# Fitting a nanobody to phosphoribosyl-ATP pyrophosphatase

How does a binder hold a surface where oily rings sit among charges of both signs? That is the problem posed by this largely helical site on phosphoribosyl-ATP pyrophosphatase. Covering a ring releases water, which helps, but covering a charge is costly unless something takes over water's job.

The target sequence: MTSSSTILQRLTQTIEARKSADPAHSYIAKLLSSNEDKVLKKIAEEAAETIMACKDNDREQIIYETADLWFHCLIMLARHDISPEAILSELERREGVSGIEEKLSRSQNQPEPTKAE

The starting nanobody: EVQLQESGGGLVQAGGSLRLSCAASGRTRHIIFVGWFRQAPGKEREFVAEIDWDDGSTYYADSVKGRFTISRDNAKNTVYLQMNSLKPEDTAVYYCAAVTNYGGVYDYWGQGTQVTVSS

Every structure here, and every gain, loss or tie, is a computational estimate rather than a measurement. Numbering runs sequentially along each chain and follows no antibody scheme. Swaps are always in the binder, mostly in its three binding loops, CDR1 to CDR3. Each variant is built on and compared with the working design, the best so far.

## The aromatic patch and its charged rim

The binder's F33, in CDR1, rests against the target's Y27. What would you expect F33->M to do to binding? The prediction is that it weakens. No reliable docked structure emerges, but a flexible methionine plausibly matches the tyrosine ring less well than a flat phenyl does.

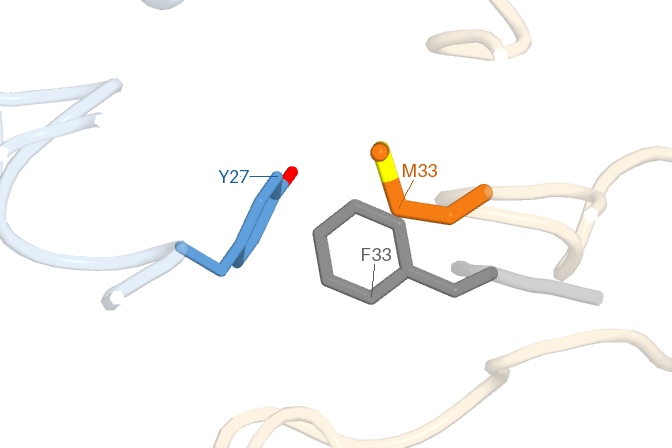
F33->M beside the target's Y27, with the old side chain gray, the new one orange and target residues blue. Here and below, any dashes link polar atoms that lie close in one sampled model; the text goes by what most predictions agree on, which may be fewer bonds.

In CDR1, R27 forms a salt bridge with the target's D58, and I32 lies against its Y27. In CDR3, Y102 nestles against the target's Y27, I28 and F71 and hydrogen-bonds to D68. Does binding survive R27->K + I32->Y + Y102->P intact? No, it is predicted to weaken, and the binder's position becomes uncertain. Trading a large ring for proline is a natural suspect, though the swaps cannot be separated.

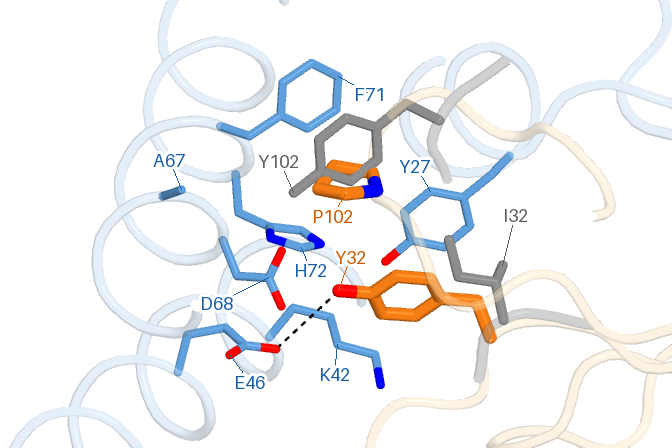
Y102->P and I32->Y near the target's Y27, D68, F71 and H72.

The binder's R29, in CDR1, pairs with the target's E46 and E49, I32 touches its Y27, and T100 in CDR3 just grazes Y64. Does R29->H + I32->L + T100->G loosen or tighten the grip? It loosens the computed grip, leaving no dependable complex to inspect. Glycine might make CDR3 floppier, but that is only a guess.

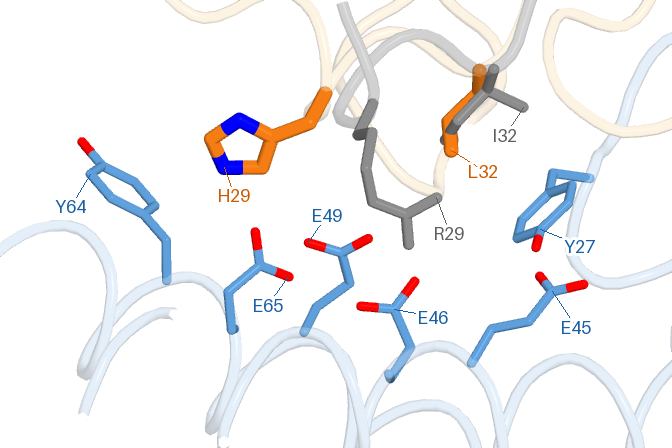
R29->H and I32->L with the target's Y27, E46, E49 and E65.

In CDR2, D52 pairs with the target's K30, and D55 with its K30 and K38. Y102 sits on the aromatic patch. What should we expect from D52->Y + D55->S + Y102->F? Weaker predicted binding, with no settled placement. The variant removes charges facing the lysines along with the hydroxyl facing the target's D68, and either loss could matter.

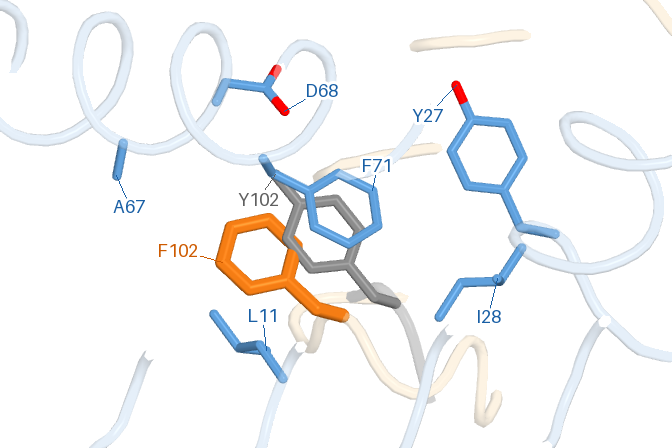
Y102->F among the target's Y27, I28, D68 and F71.

Does binding survive D52->W alone, which replaces an aspartate paired with the target's K30? Yes, it is predicted to stay about the same, and the working design is unchanged. The tryptophan lies against the target's S26, Y27 and K30. The binder's Y59 picks up the target's A24, while F33 loses touch with Y27. New packing seems to repay what is lost.

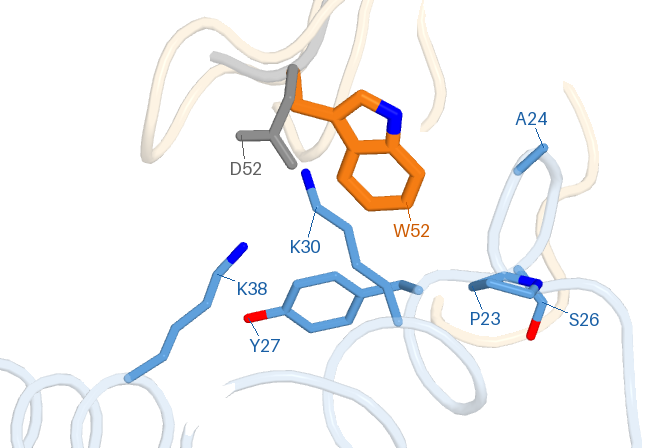
D52->W beside the target's S26, Y27 and K30.

## The glutamate cluster

The binder's R29 pairs with the target's E46 and E49, whereas D54 in CDR2 only brushes K38 and K42, and T100 skims Y64. Does R29->H + D54->E + T100->V weaken or strengthen the hold? It weakens it in the prediction. Without a trustworthy structure, the contacts cannot say why.

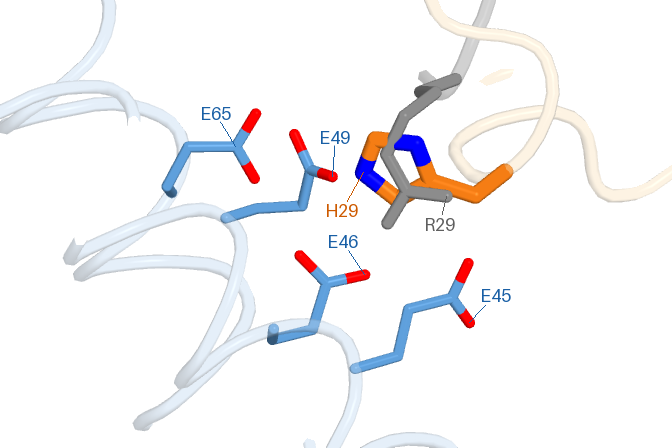
R29->H facing the target's E45, E46, E49 and E65.

Along CDR1, R29 meets the target's glutamates, H30 leans on its Y64 and I32 on its Y27. What might R29->H + H30->K + I32->F do? Predicted binding falls, and no clear binding geometry is found. Changing three close neighbours could disturb the loop, but no single swap can be blamed.

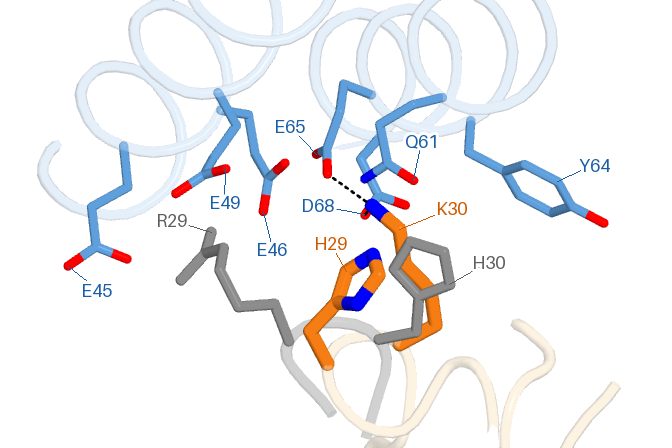
R29->H and H30->K near the target's E49, Y64 and E65.

Does binding come through R29->K + D54->K + T100->N, which replaces the arginine at the target's E46 and E49 and the light touches on its K38, K42 and Y64? No, it is computed to weaken, with no convincing complex. Position 29 stays positive, but a lysine at 54 may be repelled by the target's own lysines.

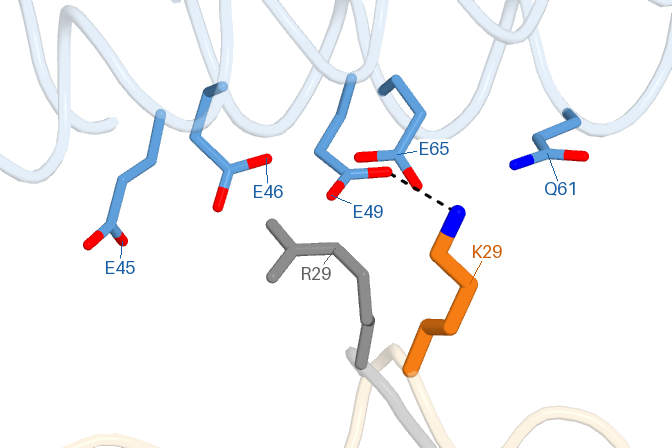
R29->K with the target's E45, E46, E49 and E65.

## The surface around the target's Y27

The binder's Y102 covers the target's Y27, I28 and F71 and hydrogen-bonds to D68. Does Y102->R loosen or tighten the grip? It loosens the modelled grip, and the docking becomes unreliable. Arginine could in principle pair with D68, but it probably makes a poor cover for this greasy patch.

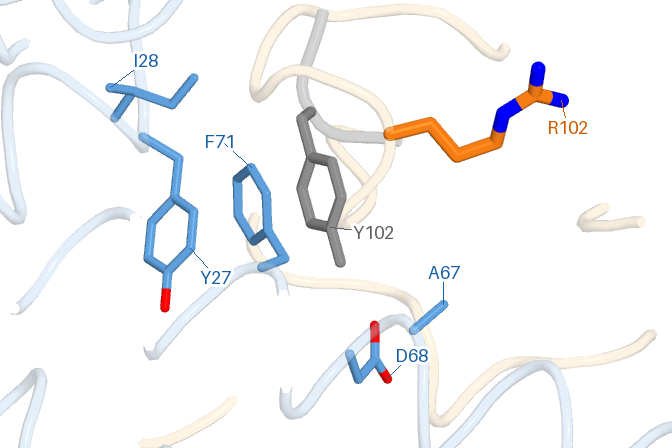
Y102->R among the target's Y27, I28, D68 and F71.

The binder's I32 and F33 both touch the target's Y27, while G104 in CDR3 makes no lasting contact. What would you expect of I32->L + F33->Y + G104->D? Predicted binding improves, and all three swaps enter the working design.

L32 and Y33 stay against the target's Y27, and Y33 adds a hydrogen bond to its backbone. D104 bonds to that backbone too, rests on S26 and forms a salt bridge with R18. Giving these polar groups partners is the likely benefit, though this variant alone cannot divide the credit.

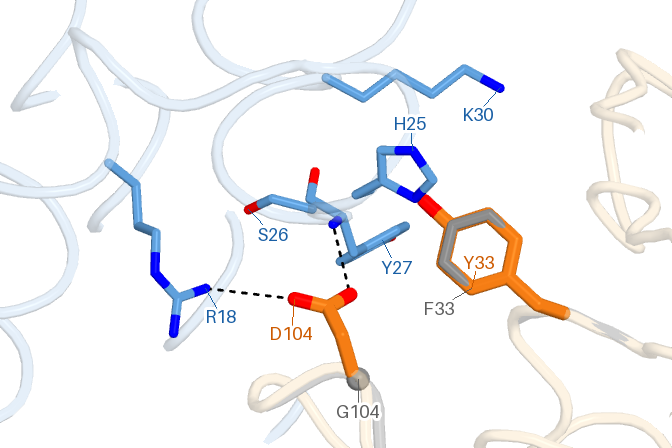
F33->Y and G104->D with the target's R18, S26 and Y27.

The binder's Y102 now contacts the target's Y27 and F71, still bonding to D68. Does binding survive Y102->L? No, the prediction is far weaker, with no credible bound arrangement. Leucine is oily but has neither ring nor hydroxyl, so greasiness alone appears insufficient.

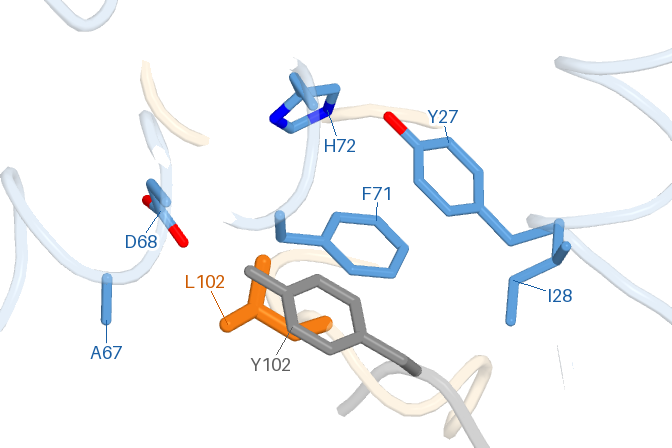
Y102->L near the target's Y27, D68 and F71.

At this point the binder's R29 pairs with the target's E46, E49 and E65, L32 touches its Y27, and D52 pairs with its K30. Does R29->K + L32->F + D52->W weaken or strengthen the hold? Neither: the computed grip is essentially unchanged, and the swaps are not kept.

K29 hardly reaches the target's E49, F32 stays on Y27, and W52 spreads over H25, S26, Y27 and K30. The binder's Y33 gives up its packing on Y27 but joins F47 and E50 in engaging the target's H25. These gains may offset the lost salt bridges.

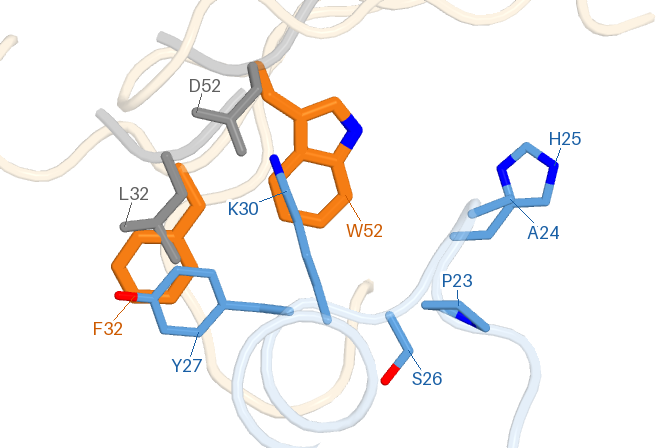
D52->W and L32->F beside the target's H25, S26, Y27 and K30.

The binder's D104 engages the target's R18, S26 and Y27 backbone. What happens to binding with D104->G, a return to the starting residue? It is predicted to drop sharply, and no dependable complex remains. Glycine has no side chain to reach R18, and this isolated swap suggests that the aspartate supplied much of the earlier gain.

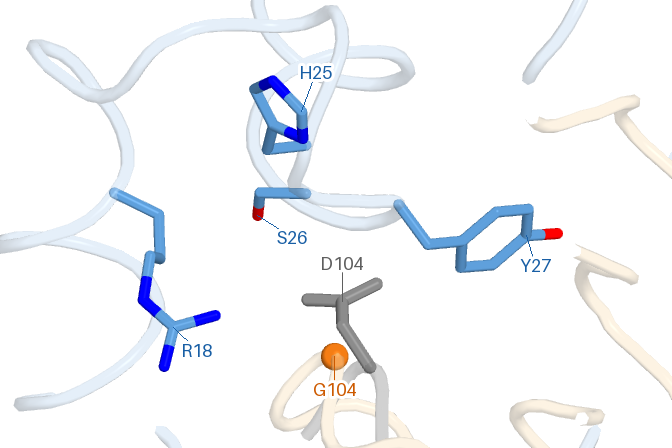
D104->G with the target's R18, S26 and Y27.

## CDR1 and the charges around it

The binder's R29 pairs with the target's E46, E49 and E65, H30 rests on its Y64, and L32 on its Y27. Does binding survive R29->H + H30->R + L32->H intact? Yes, and it is predicted to improve, so this becomes the working design.

H29 lies against the target's E49 and E65, hydrogen-bonding to E65 and, through its backbone, to K42. R30 keeps the Y64 contact while adding a salt bridge to E65 and a hydrogen bond to Q61. H32 stays on Y27. Elsewhere, the binder's R27 meets Q61 and D52 pairs with K38. R29->H also appeared in losing variants, so its value may depend on its company, perhaps an arginine next door.

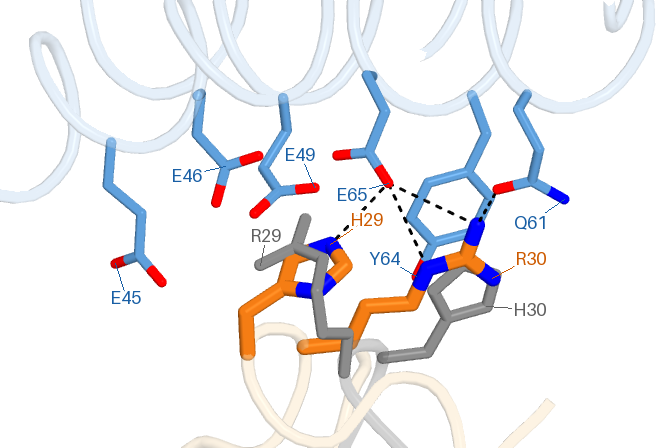
R29->H and H30->R facing the target's E49, Q61, Y64 and E65.

The binder's R30 engages the target's Q61, Y64 and E65, H32 touches its Y27, and D55 pairs with its K30 and K38. Does R30->K + H32->Y + D55->P loosen or tighten the grip? It tightens the predicted grip, and all three are carried forward.

Y32 reaches the target's Y27 and H72 and hydrogen-bonds to D68, while Y33 gains contacts with the target's H25 and K30. The new lysine keeps only Y64, P55 has no persistent partner, and the binder's S57 loses its bond to the target's K30. The tyrosines may outweigh these losses, although Y32 is never tested alone and also appeared in a losing variant with Y102->P.

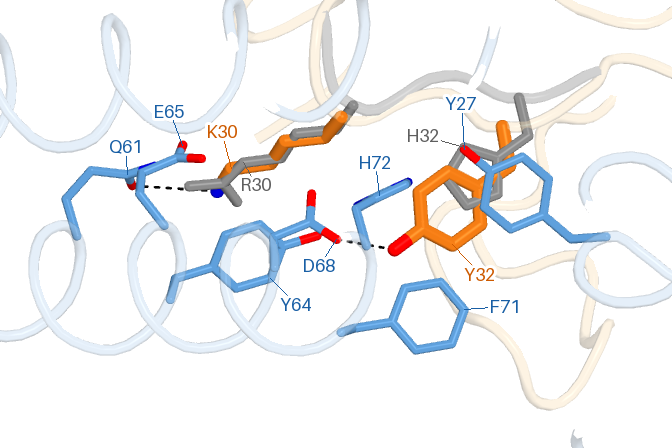
R30->K and H32->Y near the target's Y27, Y64, E65, D68 and H72.

The binder's D104 pairs with the target's R18, touches H25 and S26, and bonds to the Y27 backbone. What would you expect D104->S to do? Computed binding becomes much weaker. Serine keeps the backbone bond but loses the salt bridge and packing. The binder's H29 also loses its bond to the target's E65, while D54 and P55 pick up K38. Together with the glycine result, this points to the charge pair with R18 as what matters.

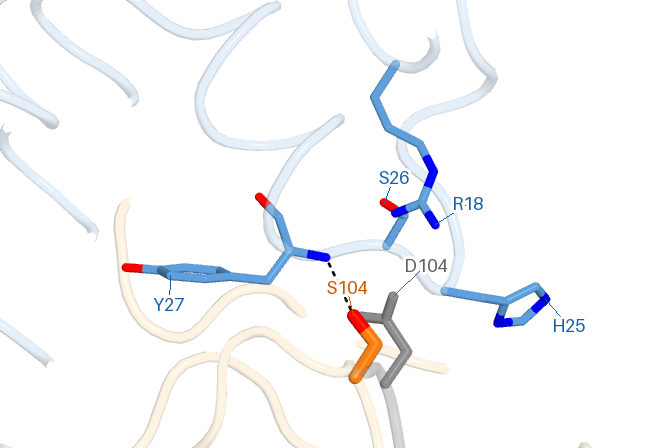
D104->S beside the target's R18, H25, S26 and Y27.

The binder's K30 leans on the target's Y64. Does binding hold up under K30->R? Yes, and the prediction improves, so arginine joins the working design. It keeps Y64 and restores the salt bridge with E65, while the H29 backbone again bonds to the target's K42. The charge is unchanged, so arginine's longer reach and broad, flat tip are the likely advantage.

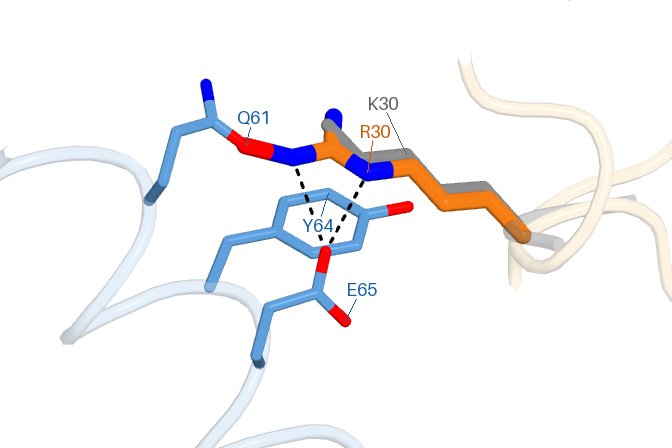
K30->R with the target's Q61, Y64 and E65.

## The target's H25 loop and nearby lysines

The binder's R30 holds the target's Y64 and E65. Y33 lies against the target's H25, Y27 and K30 and bonds to the H25 backbone, and D52 pairs with its K30 and K38. Does R30->N + Y33->F + D52->G weaken or strengthen the hold? It greatly weakens the modelled hold, leaving the binder's placement unresolved. Each swap removes a charge or hydroxyl that had a partner, so the damage may be shared.

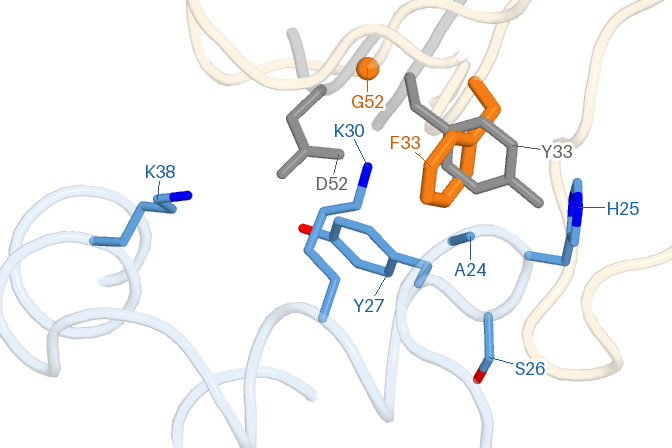
Y33->F and D52->G near the target's H25, Y27, K30 and K38.

With Y33 tucked against the target's H25, Y27 and K30, D52 paired with its lysines and T100 grazing its Y64, what should Y33->W + D52->I + T100->E do? Predicted binding is far weaker, and no reliable complex appears. Tryptophan may crowd position 33, and isoleucine offers neither a charge nor a broad ring, but the causes cannot be untangled.

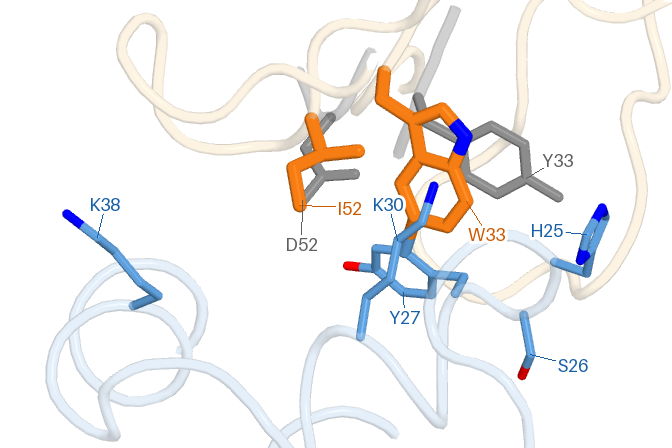
Y33->W and D52->I with the target's H25, Y27, K30 and K38.

## The whole interface

The best design overall is the one produced by K30->R. Relative to the start it carries R29->H + H30->R + I32->Y + F33->Y + D55->P + G104->D, and it is predicted to bind far better, with a confidently modelled interface.

Its sequence: EVQLQESGGGLVQAGGSLRLSCAASGRTHRIYYVGWFRQAPGKEREFVAEIDWDPGSTYYADSVKGRFTISRDNAKNTVYLQMNSLKPEDTAVYYCAAVTNYGDVYDYWGQGTQVTVSS

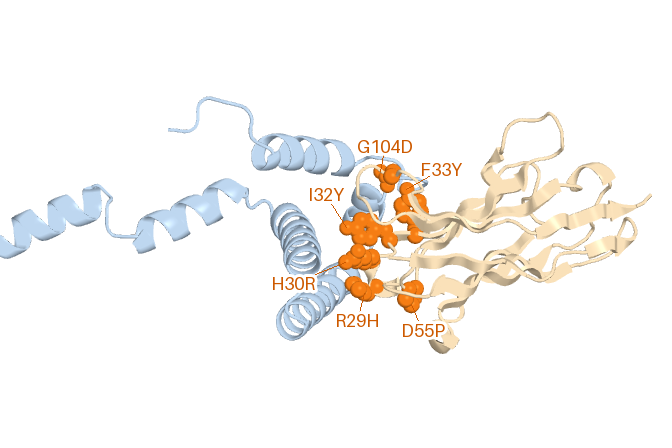
The final complex, with the target pale blue, the binder pale orange and the side chains that differ from the start as orange spheres.

The predictions favor an aromatic core with well-placed charges around it. The clearest preferences, each backed by single swaps, are tyrosine at binder position 102, which ends up against the target's L11, I28 and F71; aspartate at 104, facing R18; and arginine over lysine at 30, spanning Y64 and E65.

They also favor tyrosines at 32 and 33, which touch the target's Y27 while bonding to D68 and the H25 backbone respectively, and histidine at 29 beside E49 and E65, though these arrived in groups. Position 52 accepts either an aspartate for the target's K30 and K38 or a tryptophan that packs broadly. The binder's F47, E50 and Y59 complete the contact with the target's P23 to H25 loop.

The predictions argue against giving up the ring at 33 or 102, or the charge at 104. Every variant that changes T100 also fares worse, although none tests it alone. On this target, the favored side chains tend to cover a surface and satisfy a nearby polar group at the same time.